The starting design was a 126-residue nanobody directed at the flagellar assembly factor FliW from Fictibacillus, and it had no convincing modelled position on that target. All structures and outcomes here were computed rather than measured, so any statement about binding is a prediction drawn from a modelled interface. Residues are numbered sequentially along each chain, not by an antibody scheme.

Target, possibly one domain of FliW: MKLKTKFHGEIEMEQSNIITFEHGIPGFEEEREFIILPFEDTPFSILQSVKTAELAFVTTDPFMYFKDYDFTLPDSVVEGLEIKEQQDVFVQVIVTLRDELSKSTANLQAPVVINKVNNQGKQVVLNDRNYTPRHELFAEAAAERGV

Starting nanobody: QVQLVESGGGLVQAGGSLRLSCAASGRTSSINAYGWFRQAQGKEREFVATIYVDIGHTYYTNSVKGRFTISRDDATNTVYLQMNSLKPEDTAIYYCAATTAESFALVIDEEDYDYWGQGTQVTVSS

Co-folded model of the target and the binder:
């Protein structure tokens, strides 16, 4: 099938690539179908709405940037996504890109969690006070160079 | 490089209506979303509504849903907040805000917004 996208023009895609968010993403509850696309020449991905071409979230693998990032999924989320094994879980976090790239942030408080087996996804709000919606993506790299 | 100027505030009786305006000027073509926030006396500033420029998507805090409508006029770079069925608890200074951030995550926090207006007072009497 053909899909219009925000950053990749019109692309061909398989129905099996669609990730279903039963209740959408918080604030976008009517957007229930997304795909993940690579953002070429960057460490980022794009969570692209199937219905709305201009709606796309920039995401990244949080474990590439935050070595101590760790969380436990609530039982209700595990049951709702039908997660059977930990290796079935795919995690992304939404990124806010700024004109000054060094000020770009990741939302560690609310990871996007996907069951790779059934392609069900949910943005999960964590209760850990160590995680906020705005963690600087490049702060650790800058700090290490400044040592 | 973006200036936001609110207007349309005032005193209104409960159950009444007001329409707030936010005129945007400067480098407005880079704005991805506009928002309205409000601050009641002695309280933290809180989110009211957002409109995303390109997709026209709107989002509201629960306490105003169904009563308030955010809209935008492309030709004049003006954002509106139509406030109906006003209650005394809607009394606050209302702020217009804008963001150039490239994110469609829900932009409901003050930190999501780069530019702010001076605010306009809305007072709802019983």

The first mutant had threonine in place of Ser103 and leucine in place of Glu111, both in the binder's CDR3 loop. Predicted binding was stronger, and the nanobody now had a defined pose. Thr103 hydrogen-bonded to the backbone of target Val95 and rested against target Thr96, while Leu111 packed on target Arg134 and made a backbone hydrogen bond to target Arg98. Leucine can cover the nonpolar stem of an arginine, which may have helped, but the credit could not be divided between the edits. Both were carried forward.

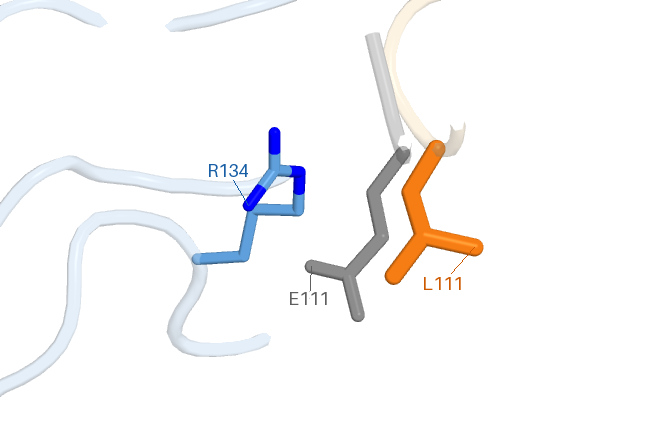
Leucine in place of Glu111 beside target Arg134, with the old side chain gray, the new one orange and target residues blue. Throughout, dashed lines are the polar contacts of just the one model drawn; the description keeps to bonds found in a majority of the models.

With methionine in place of Glu102 in CDR3, predicted binding was essentially unchanged. The glutamate had formed a salt bridge with target Lys6. Methionine instead packed on target Phe7 and Leu97, keeping the backbone hydrogen bond to Leu97, and binder Asp54 took over the lysine. The gains and losses apparently balanced, and the edit was not kept.

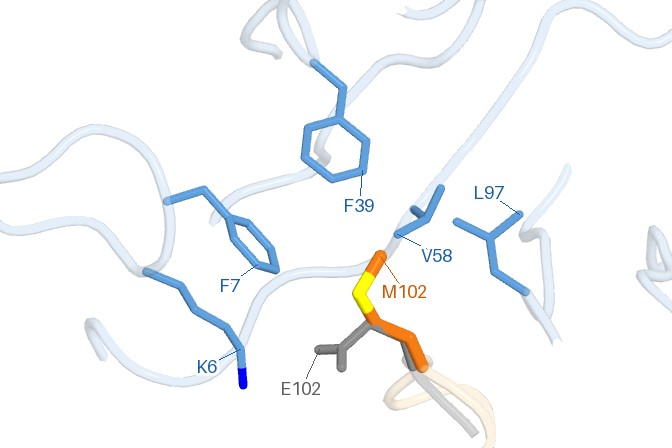
Methionine in place of Glu102, with target Lys6, Phe7 and Leu97.

Glycine in place of both His57 in CDR2 and Ala101 in CDR3 made predicted binding much weaker, leaving no reliable pose. His57 had hydrogen-bonded to the backbone of target Gly27 and packed on target Phe28, and Ala101 had lain against target Arg98. Glycine has no side chain for either job, and either loss could have been responsible.

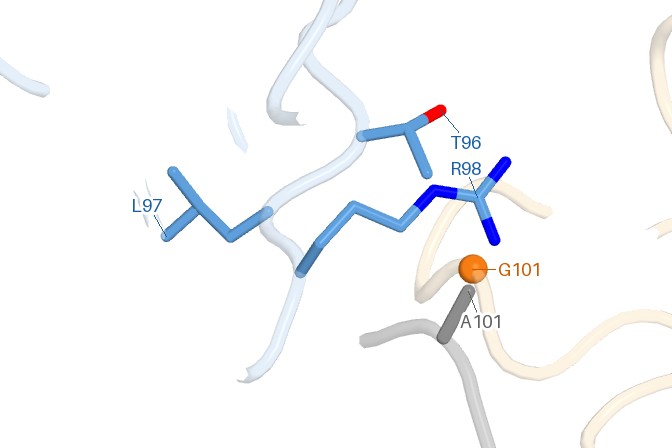
Glycine in place of Ala101, with target Thr96, Leu97 and Arg98.

The next mutant carried isoleucine in place of Thr103 and serine in place of Asp112, both in CDR3. Predicted binding was far weaker, and the nanobody could not be placed with confidence. Isoleucine lacks the hydroxyl that suited threonine to the backbone of target Val95, and serine lacks the charge behind the salt bridge from Asp112 to target Arg134. The effects of these polar losses could not be separated.

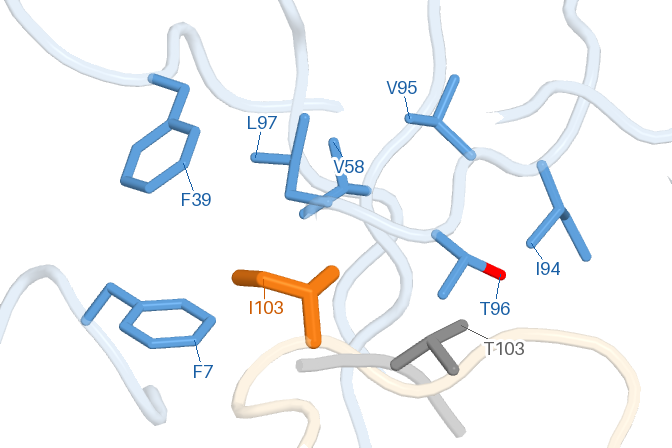
Isoleucine in place of Thr103, with target Ile94, Val95 and Thr96.

Glycine in place of Thr103, together with glycine in place of Ala105, gave much stronger predicted binding. Residue 103 exchanged its contacts with target Val95 and Thr96 for a backbone-to-backbone hydrogen bond with target Val58, in a strand. Residue 105 still only grazed the target, now at Phe28, Phe57 and Ile94. Between them, binder Phe104 left target Lys6, Leu55 and Phe57 and settled on Thr96. Glycine takes little room and permits unusual backbone angles, so the pair probably let the loop fit the strands more closely. This became the best design so far.

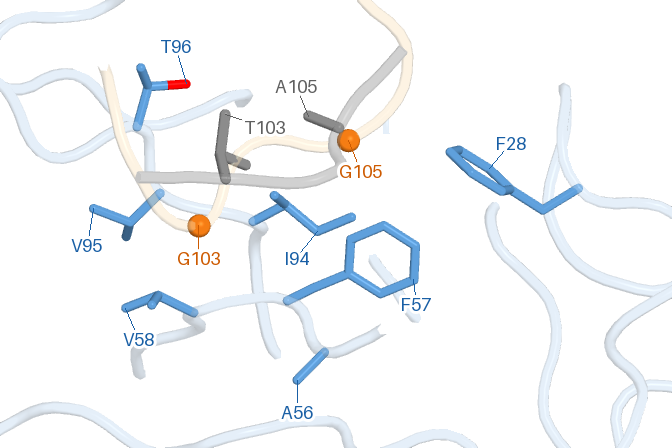
Glycine in place of Thr103 and Ala105, with target Phe28, Phe57, Val58, Ile94 and Thr96.

Leucine in place of Ile55 in CDR2 was combined with proline in place of Leu106 in CDR3. Predicted binding became much weaker, and no dependable pose remained. Ile55 had packed on target Thr52, Glu54 and Leu55, and binder Leu106 on target Gly27. Proline's constraint on the backbone was a plausible cause, though the altered branching at position 55 could also have mattered.

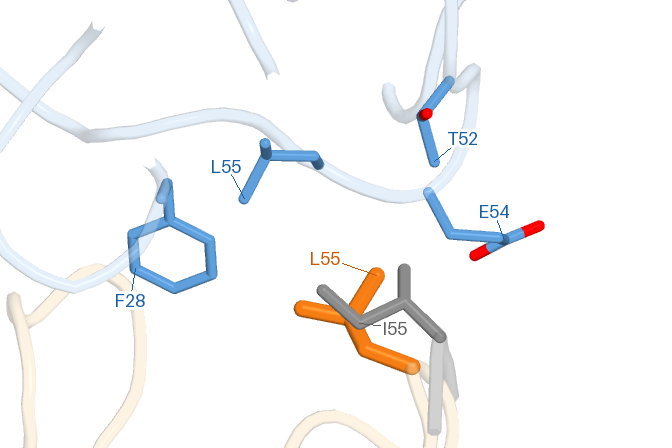
Leucine in place of Ile55, with target Thr52, Glu54 and Leu55.

Asparagine in place of Leu106, on its own, also left predicted binding far weaker and the pose uncertain. The leucine had lain on target Gly27, where the absence of a side chain exposes a flat stretch of backbone. Asparagine is similar in size but polar, and presumably made a poorer cover for that surface.

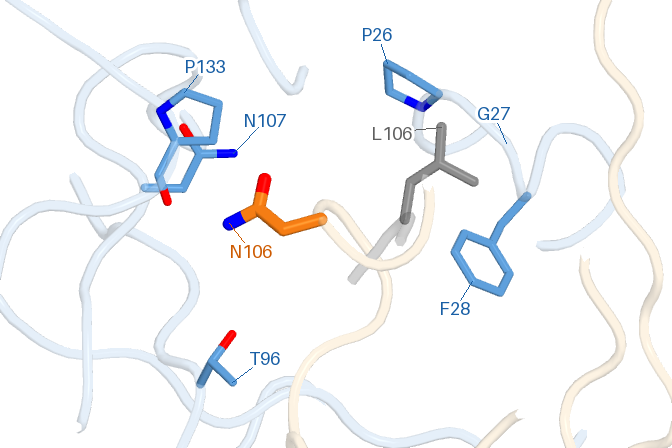
Asparagine in place of Leu106, laid onto the earlier design's pose, with target Pro26, Gly27 and Phe28.

When the binder had isoleucine in place of Gly105, predicted binding was much weaker. Glycine had only brushed target Phe28, Phe57 and Ile94, whereas isoleucine packed on target Thr96. Meanwhile binder Gly103 lost its hydrogen bond with target Val58, and binder Ala101 came away from target Arg98. The added bulk seems to have displaced the loop, so a residue with few contacts was not necessarily one with room to grow.

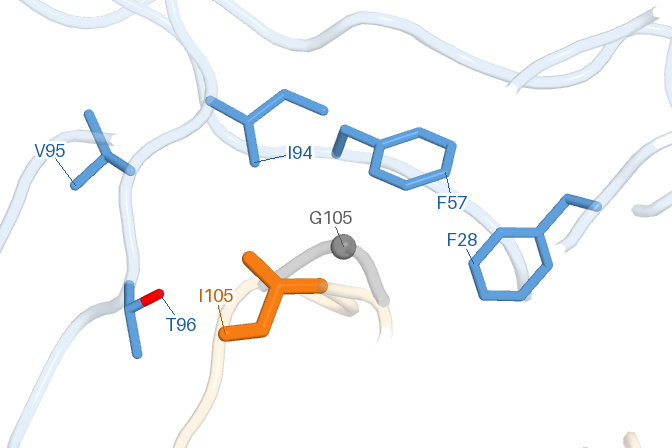
Isoleucine in place of Gly105, with target Phe28, Phe57, Ile94 and Thr96.

Another CDR3 mutant had arginine in place of both Ala101 and Asp109. Its predicted binding was far weaker, with no trustworthy placement. Ala101 had touched target Arg98, and Asp109 had packed against target Arg134 and formed a salt bridge with it. Each edit thus put a positive charge where a target arginine had been close by, making repulsion a likely explanation at either site.

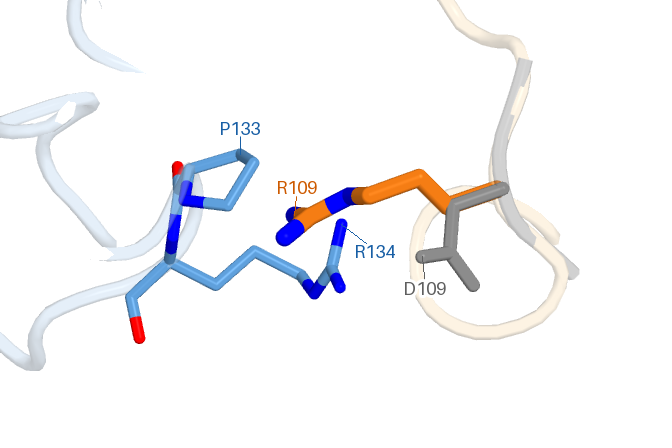
Arginine in place of Asp109, laid onto the earlier design's pose, with target Pro133 and Arg134.

Proline in place of Asp112 was enough to make predicted binding much weaker and leave the pose unresolved. The aspartate's salt bridge to target Arg134 was impossible for proline, as it had been for serine in the earlier double mutant. This suggested a need for negative charge here, although proline may also have distorted the loop.

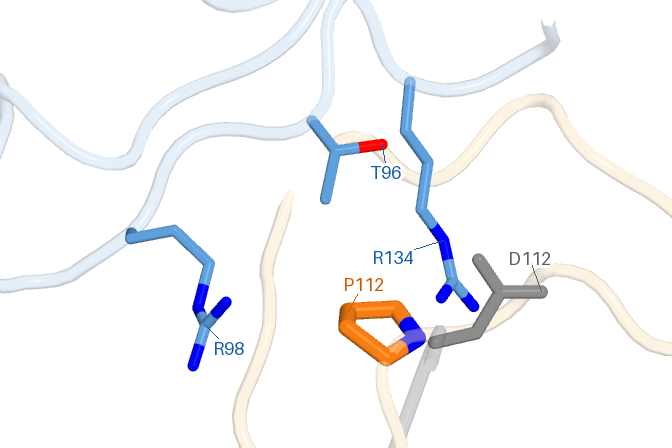
Proline in place of Asp112, with target Arg98 and Arg134.

With isoleucine in place of Ala101 and serine in place of Asp109, predicted binding was again far weaker, and the model found no firm position. Isoleucine may have crowded target Arg98, where alanine had fitted, and serine could not keep the salt bridge to target Arg134. No positive charge was added this time, so repulsion was not needed for a large loss, but the two positions remained entangled.

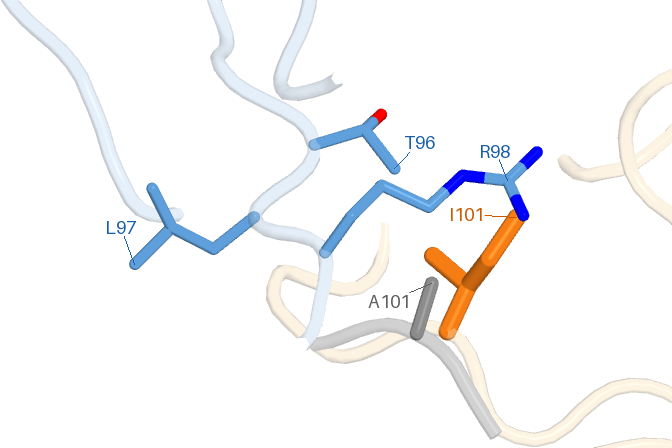
Isoleucine in place of Ala101, with target Thr96, Leu97 and Arg98.

Arginine in place of Thr99, near the start of CDR3, led to much weaker predicted binding. Threonine had made only light contact with target Arg98, and the replacement brought a like charge close to it. Binder Gly103 lost its bond with target Val58, and binder Phe104 moved from target Thr96 back to Leu55 and Phe57. Repulsion or bulk at the loop's base probably upset the fit at its tip.

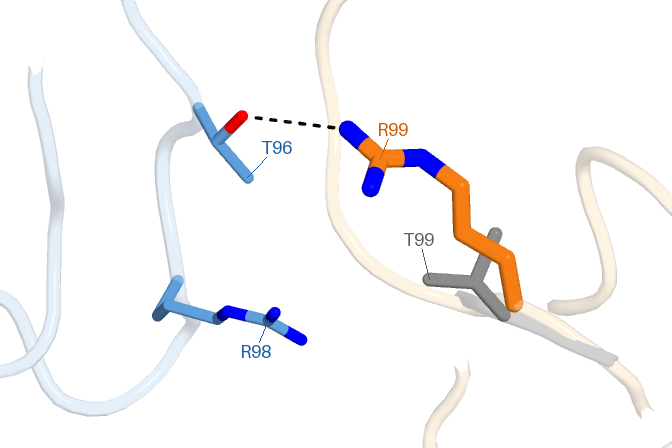
Arginine in place of Thr99, with target Thr96 and Arg98.

Methionine in place of Glu102 was then tried in the design bearing Gly103 and Gly105, and predicted binding was stronger. Here the glutamate had no salt bridge with target Lys6, only its backbone hydrogen bond with target Leu97. Methionine retained that bond and added nonpolar packing on target Phe7 and Leu97. The previously neutral edit probably helped now because there was no charge pair to give up. It was carried forward into the best design so far.

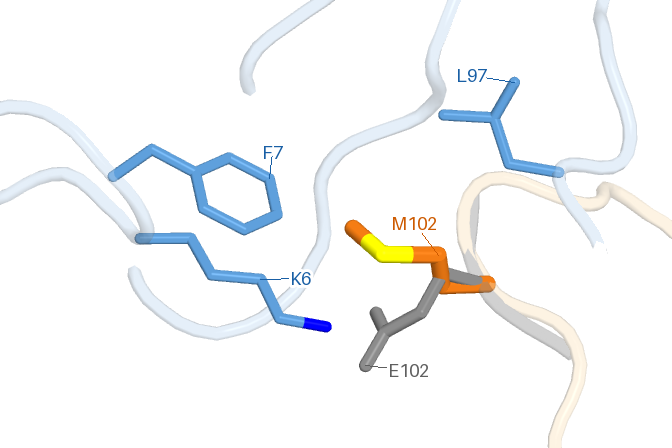
Methionine in place of Glu102, with target Lys6, Phe7 and Leu97.

Tyrosine in place of Asp54 in CDR2, along with proline in place of Gly105, made predicted binding far weaker. Tyrosine packed on target Glu54 and removed a like-charge pairing with it, but gave up the aspartate's salt bridge to target Lys6. Proline pressed on target Thr96, and binder Phe104 picked up target Leu55 and Phe57. The binder's Ile55, Ala101 and Met102 lost their packing on target Leu55, Arg98 and Phe7, respectively. Either edit could have driven this widespread shift.

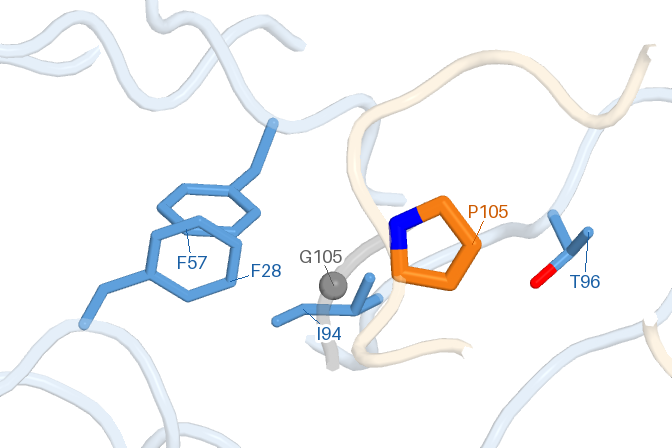
Proline in place of Gly105, with target Phe28, Phe57, Ile94 and Thr96.

A mutant with glutamate in place of Met102 and threonine in place of Gly105 showed much weaker predicted binding. Glutamate traded the packing on target Phe7 and Leu97 for a salt bridge with target Lys6, which binder Asp54 then lost. Threonine packed on target Ile25, Phe28 and Ile94, but binder Gly103 no longer bonded to target Val58, and binder Ile55 left target Leu55. The reversal at 102 presumably cost something, and the side chain at 105 may again have shifted the loop.

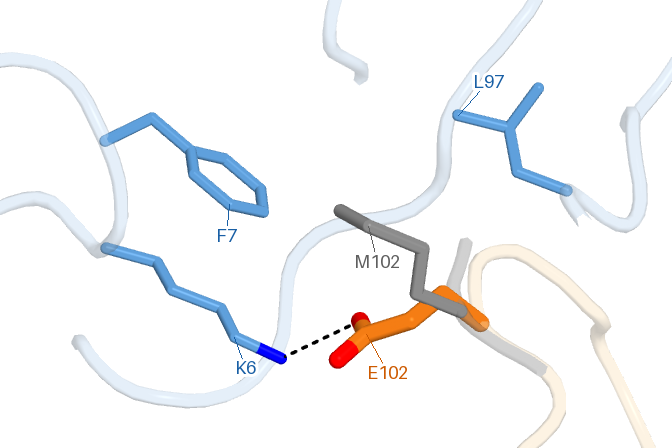
Glutamate in place of Met102, with target Lys6, Phe7 and Leu97.

Threonine in place of Asp114, toward the end of CDR3, left predicted binding about the same. A salt bridge with target Arg98 gave way to a glancing contact, while binder Thr100 gained a hydrogen bond to target Asp99. Either the new bond compensated or the salt bridge had contributed little. The best design so far kept its aspartate.

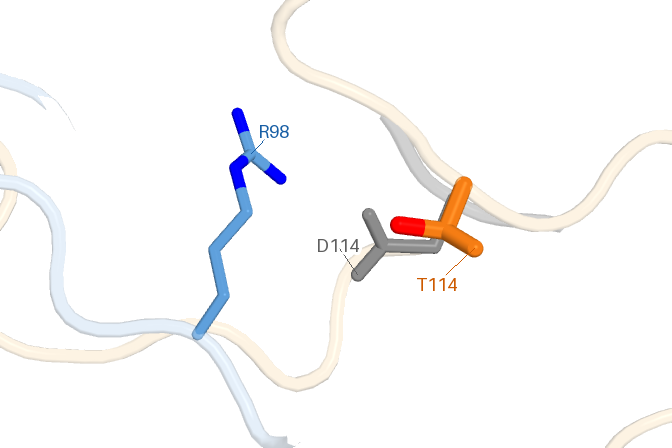
Threonine in place of Asp114, with target Arg98.

Serine in place of Gly103 and asparagine in place of Gly105 together gave far weaker predicted binding. Serine packed on target Val58 and hydrogen-bonded to the backbones of Val58 and Val95. Asparagine packed on target Ile94 and hydrogen-bonded to target Thr96 and Asn107. Binder Phe104, however, lost its seat on Thr96. Burying polar groups means stripping away their water, and the new bonds may not have repaid that cost and the disturbed packing.

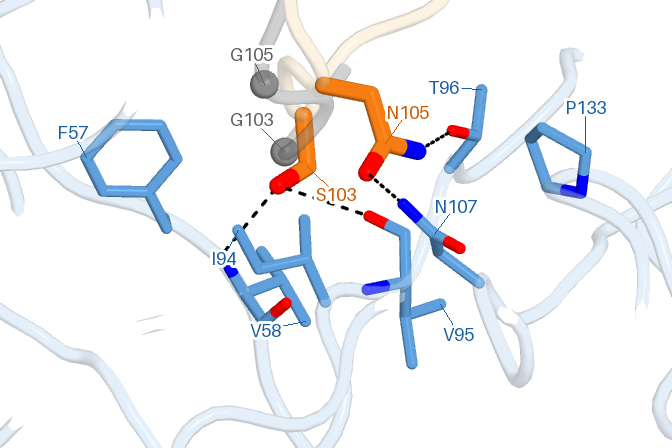
Serine in place of Gly103 and asparagine in place of Gly105, with target Val58, Ile94, Val95, Thr96 and Asn107.

Valine in place of Leu106 made predicted binding much weaker. Valine kept the contact with target Gly27 and added target Phe28, and binder Thr100 gained a hydrogen bond to target Asp99, so the contacts did not explain the result. Given the asparagine and proline mutants, the position may have required leucine's particular shape as well as its nonpolar character.

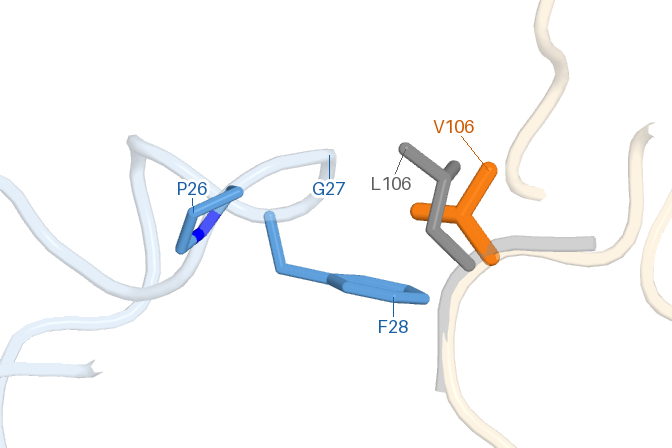
Valine in place of Leu106, with target Pro26, Gly27 and Phe28.

The best design overall carried Met102, Gly103, Gly105 and Leu111, all in CDR3. Its predicted binding was far stronger than that of the starting nanobody, and its interface was modelled with confidence.

Final nanobody: QVQLVESGGGLVQAGGSLRLSCAASGRTSSINAYGWFRQAQGKEREFVATIYVDIGHTYYTNSVKGRFTISRDDATNTVYLQMNSLKPEDTAIYYCAATTAMGFGLVIDELDYDYWGQGTQVTVSS

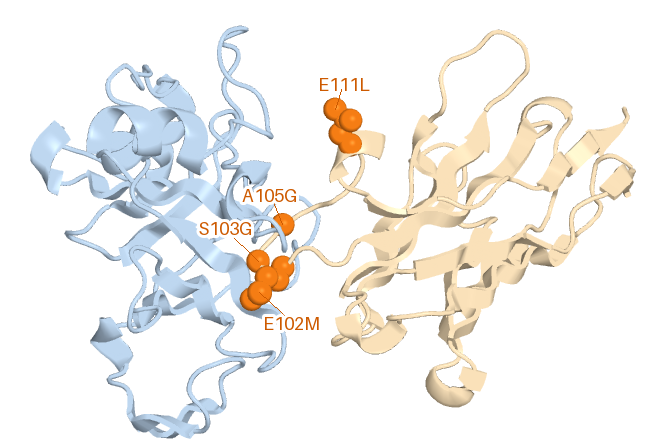
The whole final complex, with the target pale blue, the binder pale orange and side chains that differ from the start as orange spheres.

The predictions favored a CDR3 that fitted closely against the target's strands. That meant glycines at 103 and 105, a backbone bond from 103 to target Val58, and Phe104 resting on target Thr96. On either side they favored nonpolar side chains of particular shapes: methionine at 102 against target Phe7 and Leu97, once the glycines were present, and leucine at 106 over target Gly27. Binder Asp109, Leu111 and Asp112 surrounded target Arg134, and Ala101 fitted against target Arg98, though most evidence for these came from paired edits. Asp114 was replaceable by threonine. In CDR2, the favored design kept Tyr52, His57 and Tyr59 against target Gly27 and Phe28, Ile55 on target Thr52, Glu54 and Leu55, and Asp54 paired with target Lys6, none of them tested alone.

The predictions argued against bulk at binder position 105, positive charge near target Arg98 or Arg134, loss of the acidic residues facing Arg134, and the prolines tried in CDR3. Extra contacts were a poor guide when they came at the expense of the loop's overall fit.